Side-chain swaps in a minibinder against an Actinomycetes N-acetyltransferase

The starting design is a 65-residue minibinder that lays four strands and their neighbouring loops across a largely helical face of its target, an N-acetyltransferase from Actinomycetes. All structures and binding effects described here come from computation, and none has been measured.

Target sequence: MTEIRPVRAADAPRLTGLLAQLGYPGEPGAVAGRLLAVLSSATQQVLIATPAGDSRIDGYVGVERRPPGLEQDERVEITGLVVDSAARRSGVGRALVRAAEQWAVQQGLHTIVVRSNVVRPESHSFYEGIGYRRKSTSHTYRKKV

Starting binder: SPVDPLKRKFGNRIKEYLLWRDPYSKNTWYVIIILKSGDLYLYKVELKDGKYIPKPLAKKKPKKQ

This is the structural model for those sequences.
């Protein structure tokens, strides 16, 4: 049985290990620093998937309340969705997205967006299978200033 | 213990802390300090010449809600 809960500071070591295992190496401590930023933020949340008894972290979803701009209304964005390889095909990903949607409703918001890497067709099938529609495709341009 | 210099620094203001080892160095740890005020600190602690040397990496205030 998968339980969903808000992230806690105590999750930092397990989250660091999970991300390293999945090939997101970075500066040691960076995950903990990001977690502190999330814990202090009024507009961000991370939701944790765990088996009953909180014995491990099976995955997480990051969400952020995005302010309105001239071209779009206030919305919730899924900023990251990570599922441990050992927990894949167990419904954890769907449970996390459902929790993100519930969080959005609790914020008074009913539009959720997610940006998925187009080179990963399994992500397209996953989101469409749970009711998301592809809206647009875009490129990211970057310049260091 | 790698948390000892931080216990001395913060004293009874500490609500709780979390200590874990750097996966890439056996002489390096990370510590999150949660103060009773809700303030959050992240430290990197290294063992050098028999002493635990803390370096602050981040400090955050609790969110208003």
């Amino acid at each position: 049985m998968t339980e969903i809960r808000p992230v806690r500071a105590a999750d930092a070591p397990r989250l660091t290990g999970l991300l390293a295992q999945l090939g997101y190496p970075g500066e040691p401590g960076a995950v903990a620093g990001r977690l502190l930023a999330v814990l202090s933020s009024a507009t961000q949340q991370v939701l944790i998937a765990t088996p009953a008894g909180d014995s491990r972290i099976d995955g997480y979803v990051g969400v952020e309340r995005r302010p309105p701009g001239l071209e779009q209304d206030e919305r919730v964005e899924i900023t990251g969705l990570v599922v441990d390889s050992a927990a894949r095909r167990s419904g954890v990903g769907r449970a996390l997205v459902r929790a993100a949607e519930q969080w959005a409703v609790q914020q008074g918001l009913h539009t959720i967006v997610v940006r998925s890497n187009v080179v990963r067709p399994e992500s397209h099938s996953f989101y469409e299978g749970i009711g998301y529609r592809r809206k647009s495709t875009s490129h990211t341009y970057r310049k260091k200033v | 213990s790698p948390v000892d210099p931080l216990k001395r620094k913060f004293g009874n203001r500490i609500k709780e802390y979390l200590l874990w080892r750097d996966p890439y160095s056996k002489n390096t740890w990370y510590v999150i300090i949660i103060l009773k005020s809700g303030d959050l600190y992240l430290y990197k602690v290294e063992l050098k010449d028999g002493k635990y040397i803390p370096k602050p990496l981040a400090k955050k205030k609790p969110k208003k809600q």

On the binder's first strand, L18 rests on target A10 and P13, and W20 on A12, P13 and A32. Binder Y24 and Y30 meet the target loop at P28, while I32, L40 and L42 cover the target helix bearing A32, L36 and L39. Binder K60 and K63 follow that helix to its end. Each step is compared with the incumbent, the best design so far, and every swap is in the binder.

Step 1. I34, on the second strand, grazes target A9, and K63 lies against target S40 and S41. How does I34→F/K63→R alter the interaction?

Result: The predicted interaction is about the same, and the start remains the incumbent. F34 settles against target A9, but R63 only skims target L39 through A42. Binder P23 and Y24 gain contacts while I32 leaves target L36, so gains and losses may cancel.

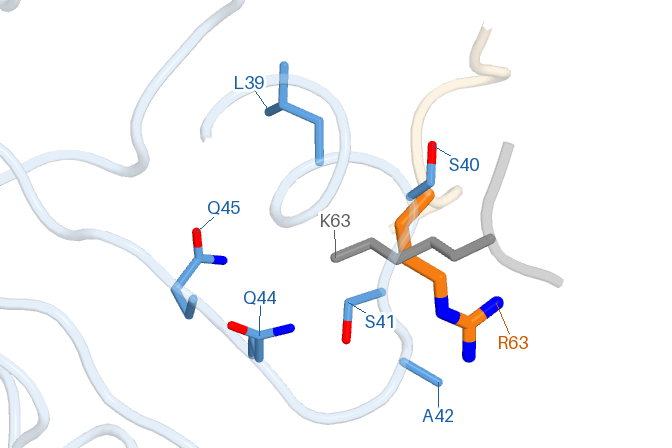
K63→R beside target L39 to A42, with the old side chain gray, the new one orange and target residues blue. The close-ups each come from a single predicted structure, whose polar contacts are dashed; the text follows the consensus of the predictions, so the two can differ.

Step 2. L18 and W20 share target P13 and cover the alanines around it. Does L18→W/W20→Y disrupt association with the target?

Result: No, modelled association is essentially unaffected, and neither swap is kept. W18 lies on target A9 and A10, and Y20 retains the partners of W20, suggesting that another large aromatic ring can cover this patch.

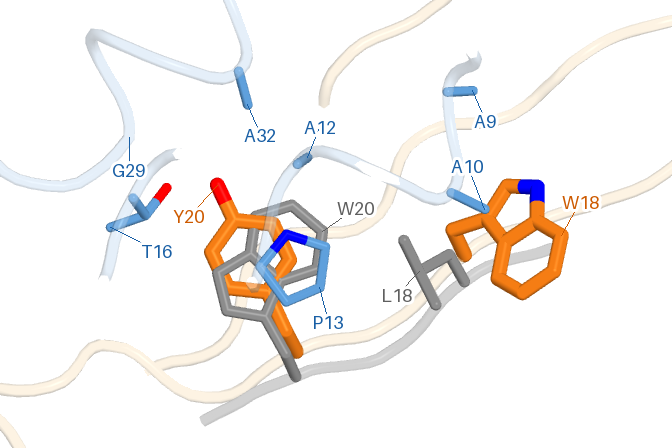
L18→W/W20→Y with target A9, A10, A12, P13 and A32.

Step 3. Y30, on the second strand, rests on target P28 and G29 and hydrogen-bonds to the P28 backbone. True or false: would Y30→I cost some binding?

Result: False; predicted binding improves, and this variant becomes the incumbent. I30 covers the same residues without the hydrogen bond, while binder P23 gains target T16 and A20, and binder Y24 also reaches A20. A smaller nonpolar side chain may let the neighbouring binder loop settle closer.

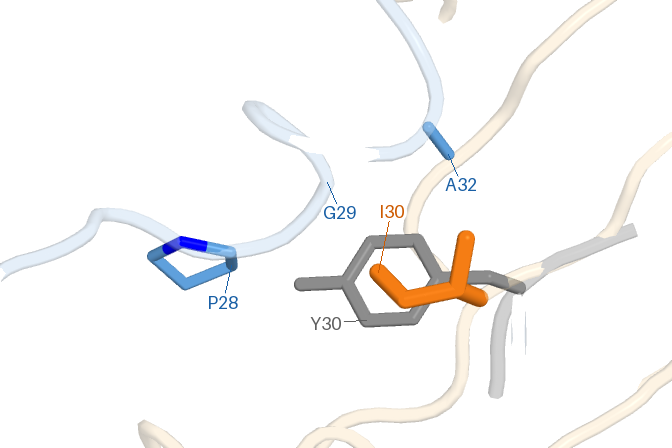
Y30→I with target P28, G29 and A32.

Step 4. L42, on the third strand, sits against target A32. What does L42→T do to the interaction?

Result: The computed interaction is greatly diminished, and leucine stays. No reliable bound arrangement emerges, so there are no new contacts to read. Threonine is shorter and carries a hydroxyl, probably a poor match for this nonpolar spot.

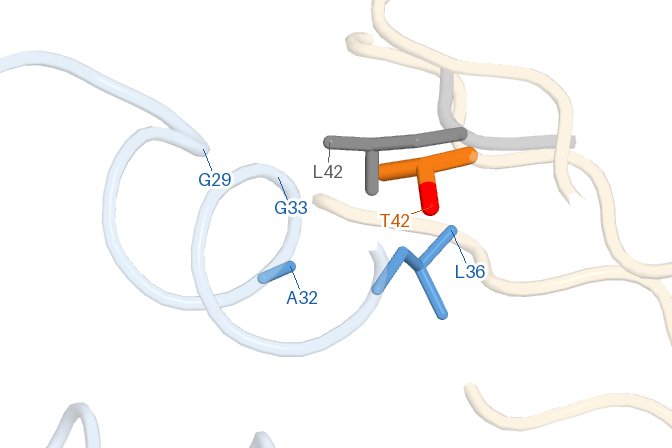
L42→T with target G29, A32, G33 and L36.

Step 5. In the incumbent, K60 on the fourth strand lies along target L36, A37 and S40. Does K60→R disrupt association?

Result: No, predicted association hardly changes, and the incumbent stands. Arginine touches the same residues, as seems reasonable for another long, positively charged side chain.

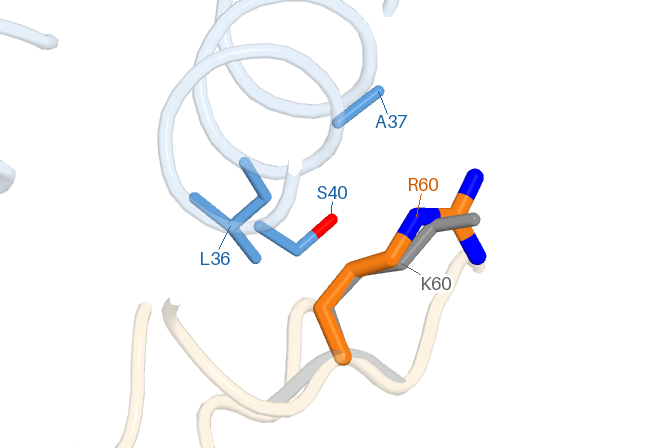
K60→R with target L36, A37 and S40.

Step 6. Binder Y24 now touches target A20, P25 and G26 and hydrogen-bonds to the backbone of the target's own Y24. P62, in the binder's tail, brushes target L39 and S40. True or false: would Y24→R/P62→V cost some binding?

Result: True, some predicted binding is lost, and the pair is dropped. R24 touches target P25 and bonds to the G26 backbone, while V62 finds no lasting partner. Binder P23 loses target A20, and K63 loses its hold on target L39 and S40. Removing the ring's broad surface may matter, but either swap could be responsible.

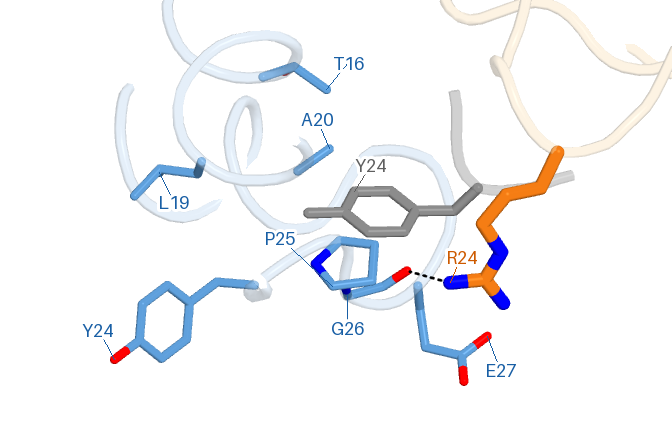
Y24→R with target A20, Y24, P25 and G26.

Step 7. P23, in the loop after the first strand, rests on target T16 and A20. How does P23→Q alter the interaction?

Result: It leaves the modelled interaction about level, and the swap is not kept. Q23 only grazes target T16, G17 and A20. Binder Y24 loses contacts, including its backbone hydrogen bond, while K63 gains packing against target L39. This loop seems to tolerate some rearrangement.

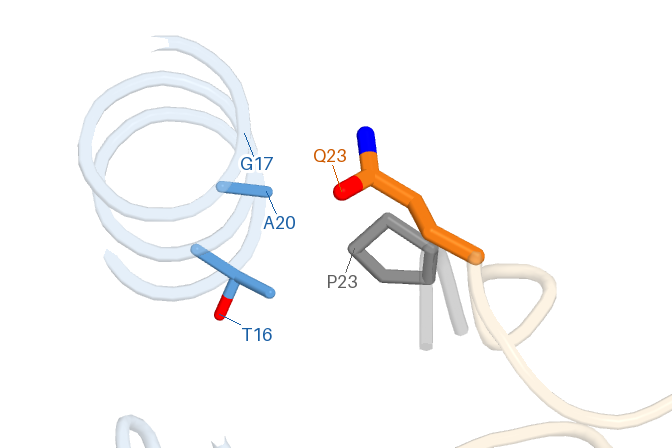
P23→Q with target T16, G17 and A20.

Step 8. W20 spans target A12, P13 and A32, and loop residue S25 lightly touches target P28. Does W20→H/S25→E disrupt association?

Result: Yes, predicted association is severely disrupted, with no dependable placement of the binder, and both swaps are discarded. Histidine may be too small and polar for the patch, or glutamate may bring an unwelcome charge near target P28. This step cannot separate the two.

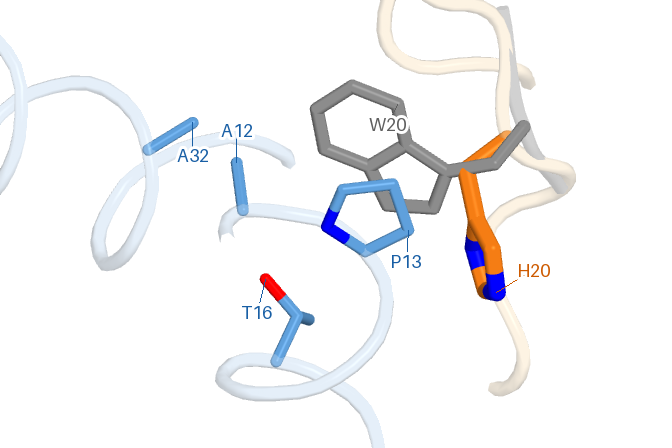
W20→H, with the variant laid onto the earlier design's pose, beside target A12, P13, T16 and A32.

Step 9. L42 has target A32 as its partner. True or false: would L42→V cost some binding?

Result: True, computed binding falls, though less than with threonine, and the incumbent holds. V42 touches target A32 and L36, and binder L18, Y24 and I32 gain contacts, but the binder loop loses target T16 and A20. Valine resembles threonine in shape, so the comparison suggests that both nonpolar character and leucine's reach matter.

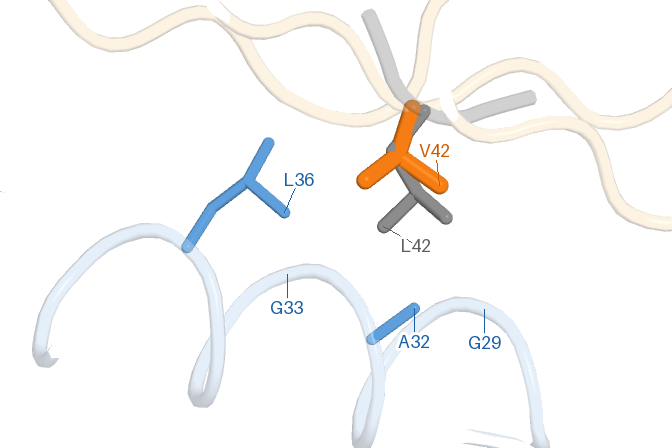
L42→V with target G29, A32, G33 and L36.

Step 10. Loop residue D22 lies against target P28, and L42 against target A32. What does D22→L/L42→F do to the interaction?

Result: The predicted interaction is sharply diminished, no trustworthy complex forms, and the pair is set aside. Phenylalanine might crowd the target helix, but this step alone cannot assign blame.

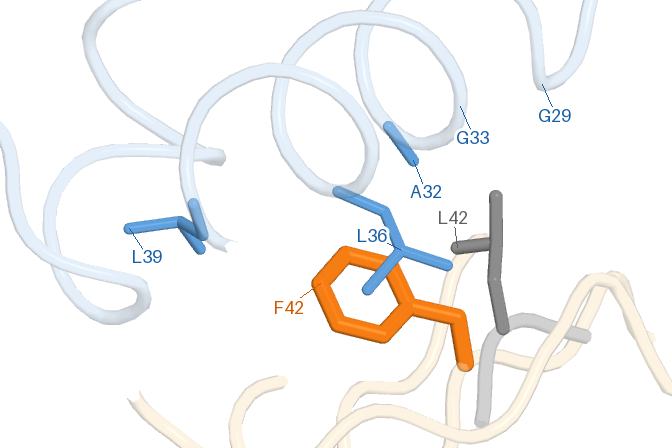
L42→F with target G29, A32, G33, L36 and L39.

Step 11. Now D22, the neighbour of target P28, changes by itself. Does D22→L disrupt association?

Result: Yes, modelled association suffers badly, again without a credible bound position, and the swap is rejected. It could account for the previous result, leaving the effect of F42 unknown. Small polar side chains often support turns, and a bulky nonpolar one may distort this loop or crowd target P28.

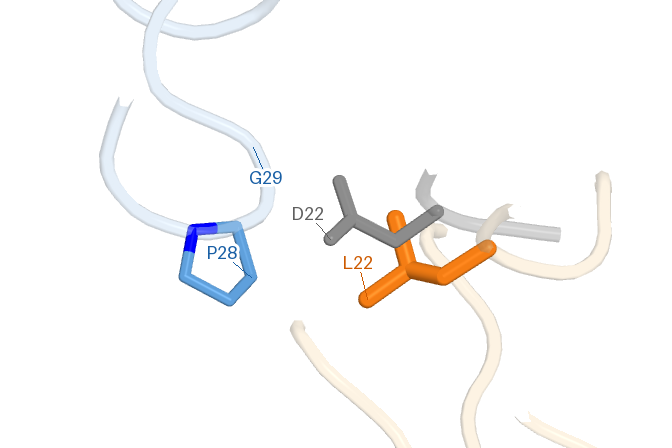
D22→L with target P28 and G29.

Step 12. On the second strand, I30 covers target P28 and G29, and I32 touches target L36. True or false: would I30→F/I32→Y cost some binding?

Result: True, much of the predicted binding is lost, and both isoleucines stay. The binder cannot be placed with confidence. Two rings side by side may overfill the interface, although the start accommodates tyrosine at 30 and neither swap is tested alone.

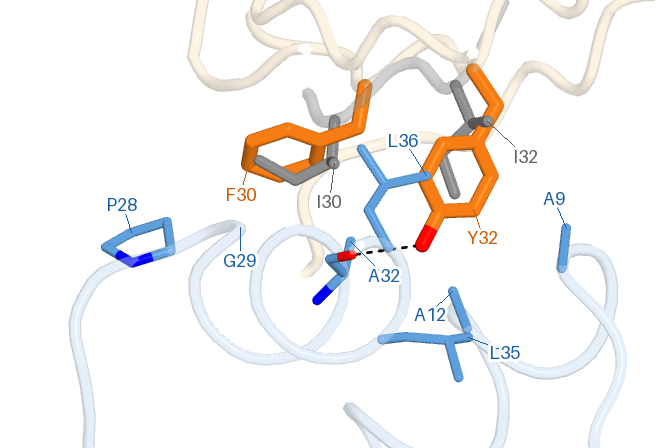
I30→F/I32→Y with target P28, G29, A32, L35 and L36.

Step 13. K60 runs along target L36, A37 and S40, and K61 just reaches S40. How does K60→P/K61→S alter the interaction?

Result: The computed interaction is diminished, and the incumbent stays. P60 makes no stable contact, S61 still brushes target S40, and binder K63 loses its backbone bond to target L39 and its packing on S40 and S41. Proline restricts the backbone and lacks an amide hydrogen, so it may bend the strand and displace the tail, though S61 could contribute.

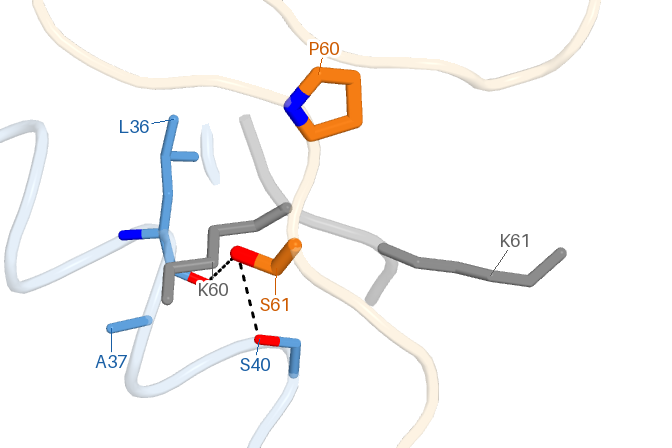
K60→P/K61→S with target L36, A37 and S40.

Step 14. P62 skims target L39 and S40. K63 rests on target S40 and S41 and hydrogen-bonds to the backbones of L39, S41 and Q44. Does P62→A/K63→R disrupt association?

Result: No, predicted association is about the same, and the pair is not adopted. A62 has no lasting contact, R63 only grazes target L39 and S40, and binder K60 trades target S40 for L39. The tail's hydrogen bonds may be worth little, perhaps because water competes for them.

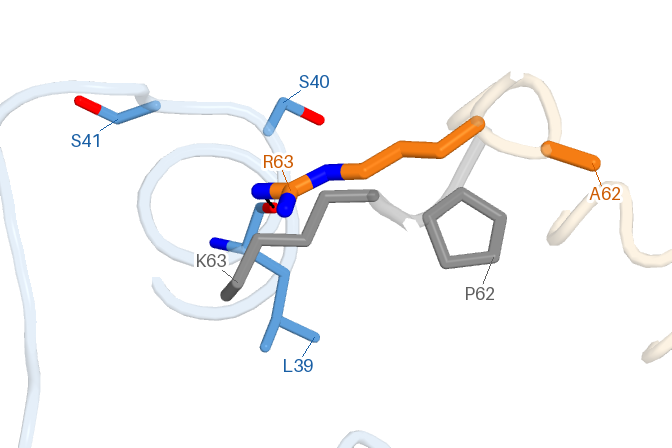
P62→A/K63→R, with the old binder laid onto the new pose, beside target L39, S40 and S41.

Step 15. D22 sits against target P28, and P23 against target T16 and A20. True or false: would D22→S/P23→I cost some binding?

Result: False; the design gains predicted binding and becomes the incumbent. S22 lightly touches target P28, and I23 rests on T16. Binder Y24 shifts away from target A20, Y24 and P25 and onto E27 and P28. Serine keeps position 22 small and polar, and removing proline may free the loop to refit, but the credit belongs to the pair.

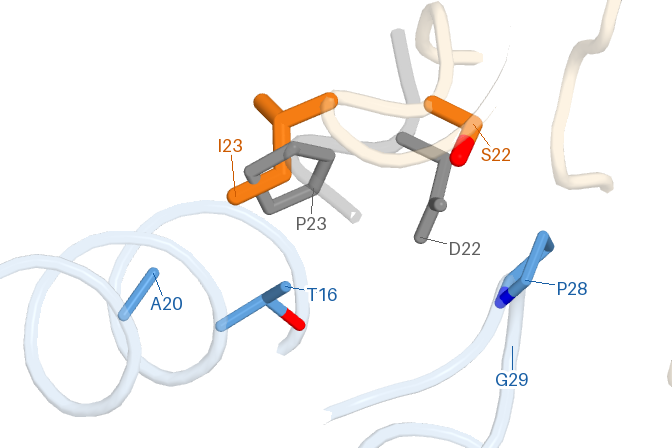
D22→S/P23→I with target T16, A20, P28 and G29.

Step 16. Y41, on the third strand, scarcely reaches target L36, while K60 lies along L36, A37 and S40. What does Y41→I/K60→A do to the interaction?

Result: The predicted interaction is greatly enhanced, and both swaps are kept. I41 has no persistent target contact, and A60 touches only L36. Binder K63 gains hydrogen bonds to the backbones of target V38 and Q44 but leaves S40, and binder I32 leaves target L36. These contacts do not readily explain so large a gain. Alanine may allow a closer approach, or isoleucine may steady its strand; neither is isolated.

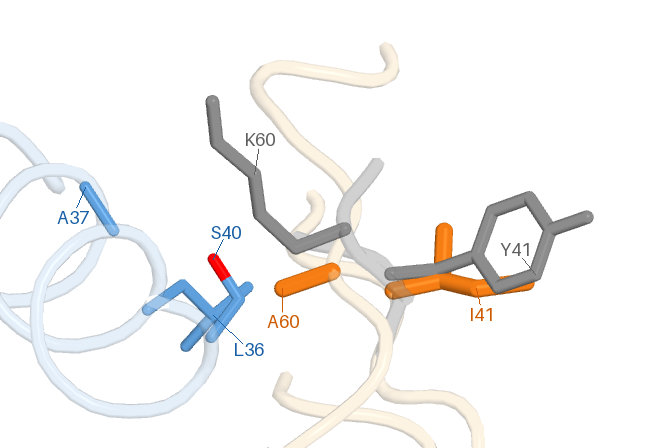
Y41→I/K60→A with target L36, A37 and S40.

The best design overall carries D22→S/P23→I/Y30→I/Y41→I/K60→A. It has a confidently modelled interface and is predicted to bind far better than the start.

Final binder: SPVDPLKRKFGNRIKEYLLWRSIYSKNTWIVIIILKSGDLILYKVELKDGKYIPKPLAKAKPKKQ

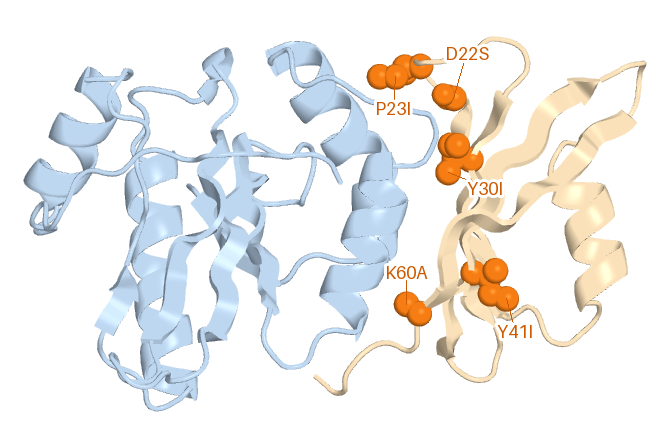
The whole final complex, with the target pale blue, the binder pale orange and side chains that differ from the start as orange spheres.

What does this target want from a binder? The predictions favor a closely fitted nonpolar face over its alanines, prolines and leucines. Binder L18 and a large aromatic residue at 20 cover the target helix from A9 to P13. Isoleucine at 30 suits target P28 and G29 better than tyrosine does, with binder L57 also meeting G29. Leucine is the best residue tried at 42, opposite target A32, while binder L40 and A60 cover target L36. Alanine at 60 is favored together with isoleucine at 41.

In the binder's loop, the predictions favor small, polar serine at 22 paired with isoleucine at 23, and tyrosine retained at 24 to lie along target G26 to P28. Binder K63 bonds to the target backbone, though arginine is tolerated there. They disfavor leucine at 22 and shorter or polar residues at 42. On the weaker evidence of paired swaps, they also argue against histidine at 20 with glutamate at 25, arginine at 24 with valine at 62, rings at both 30 and 32, and proline at 60 with serine at 61.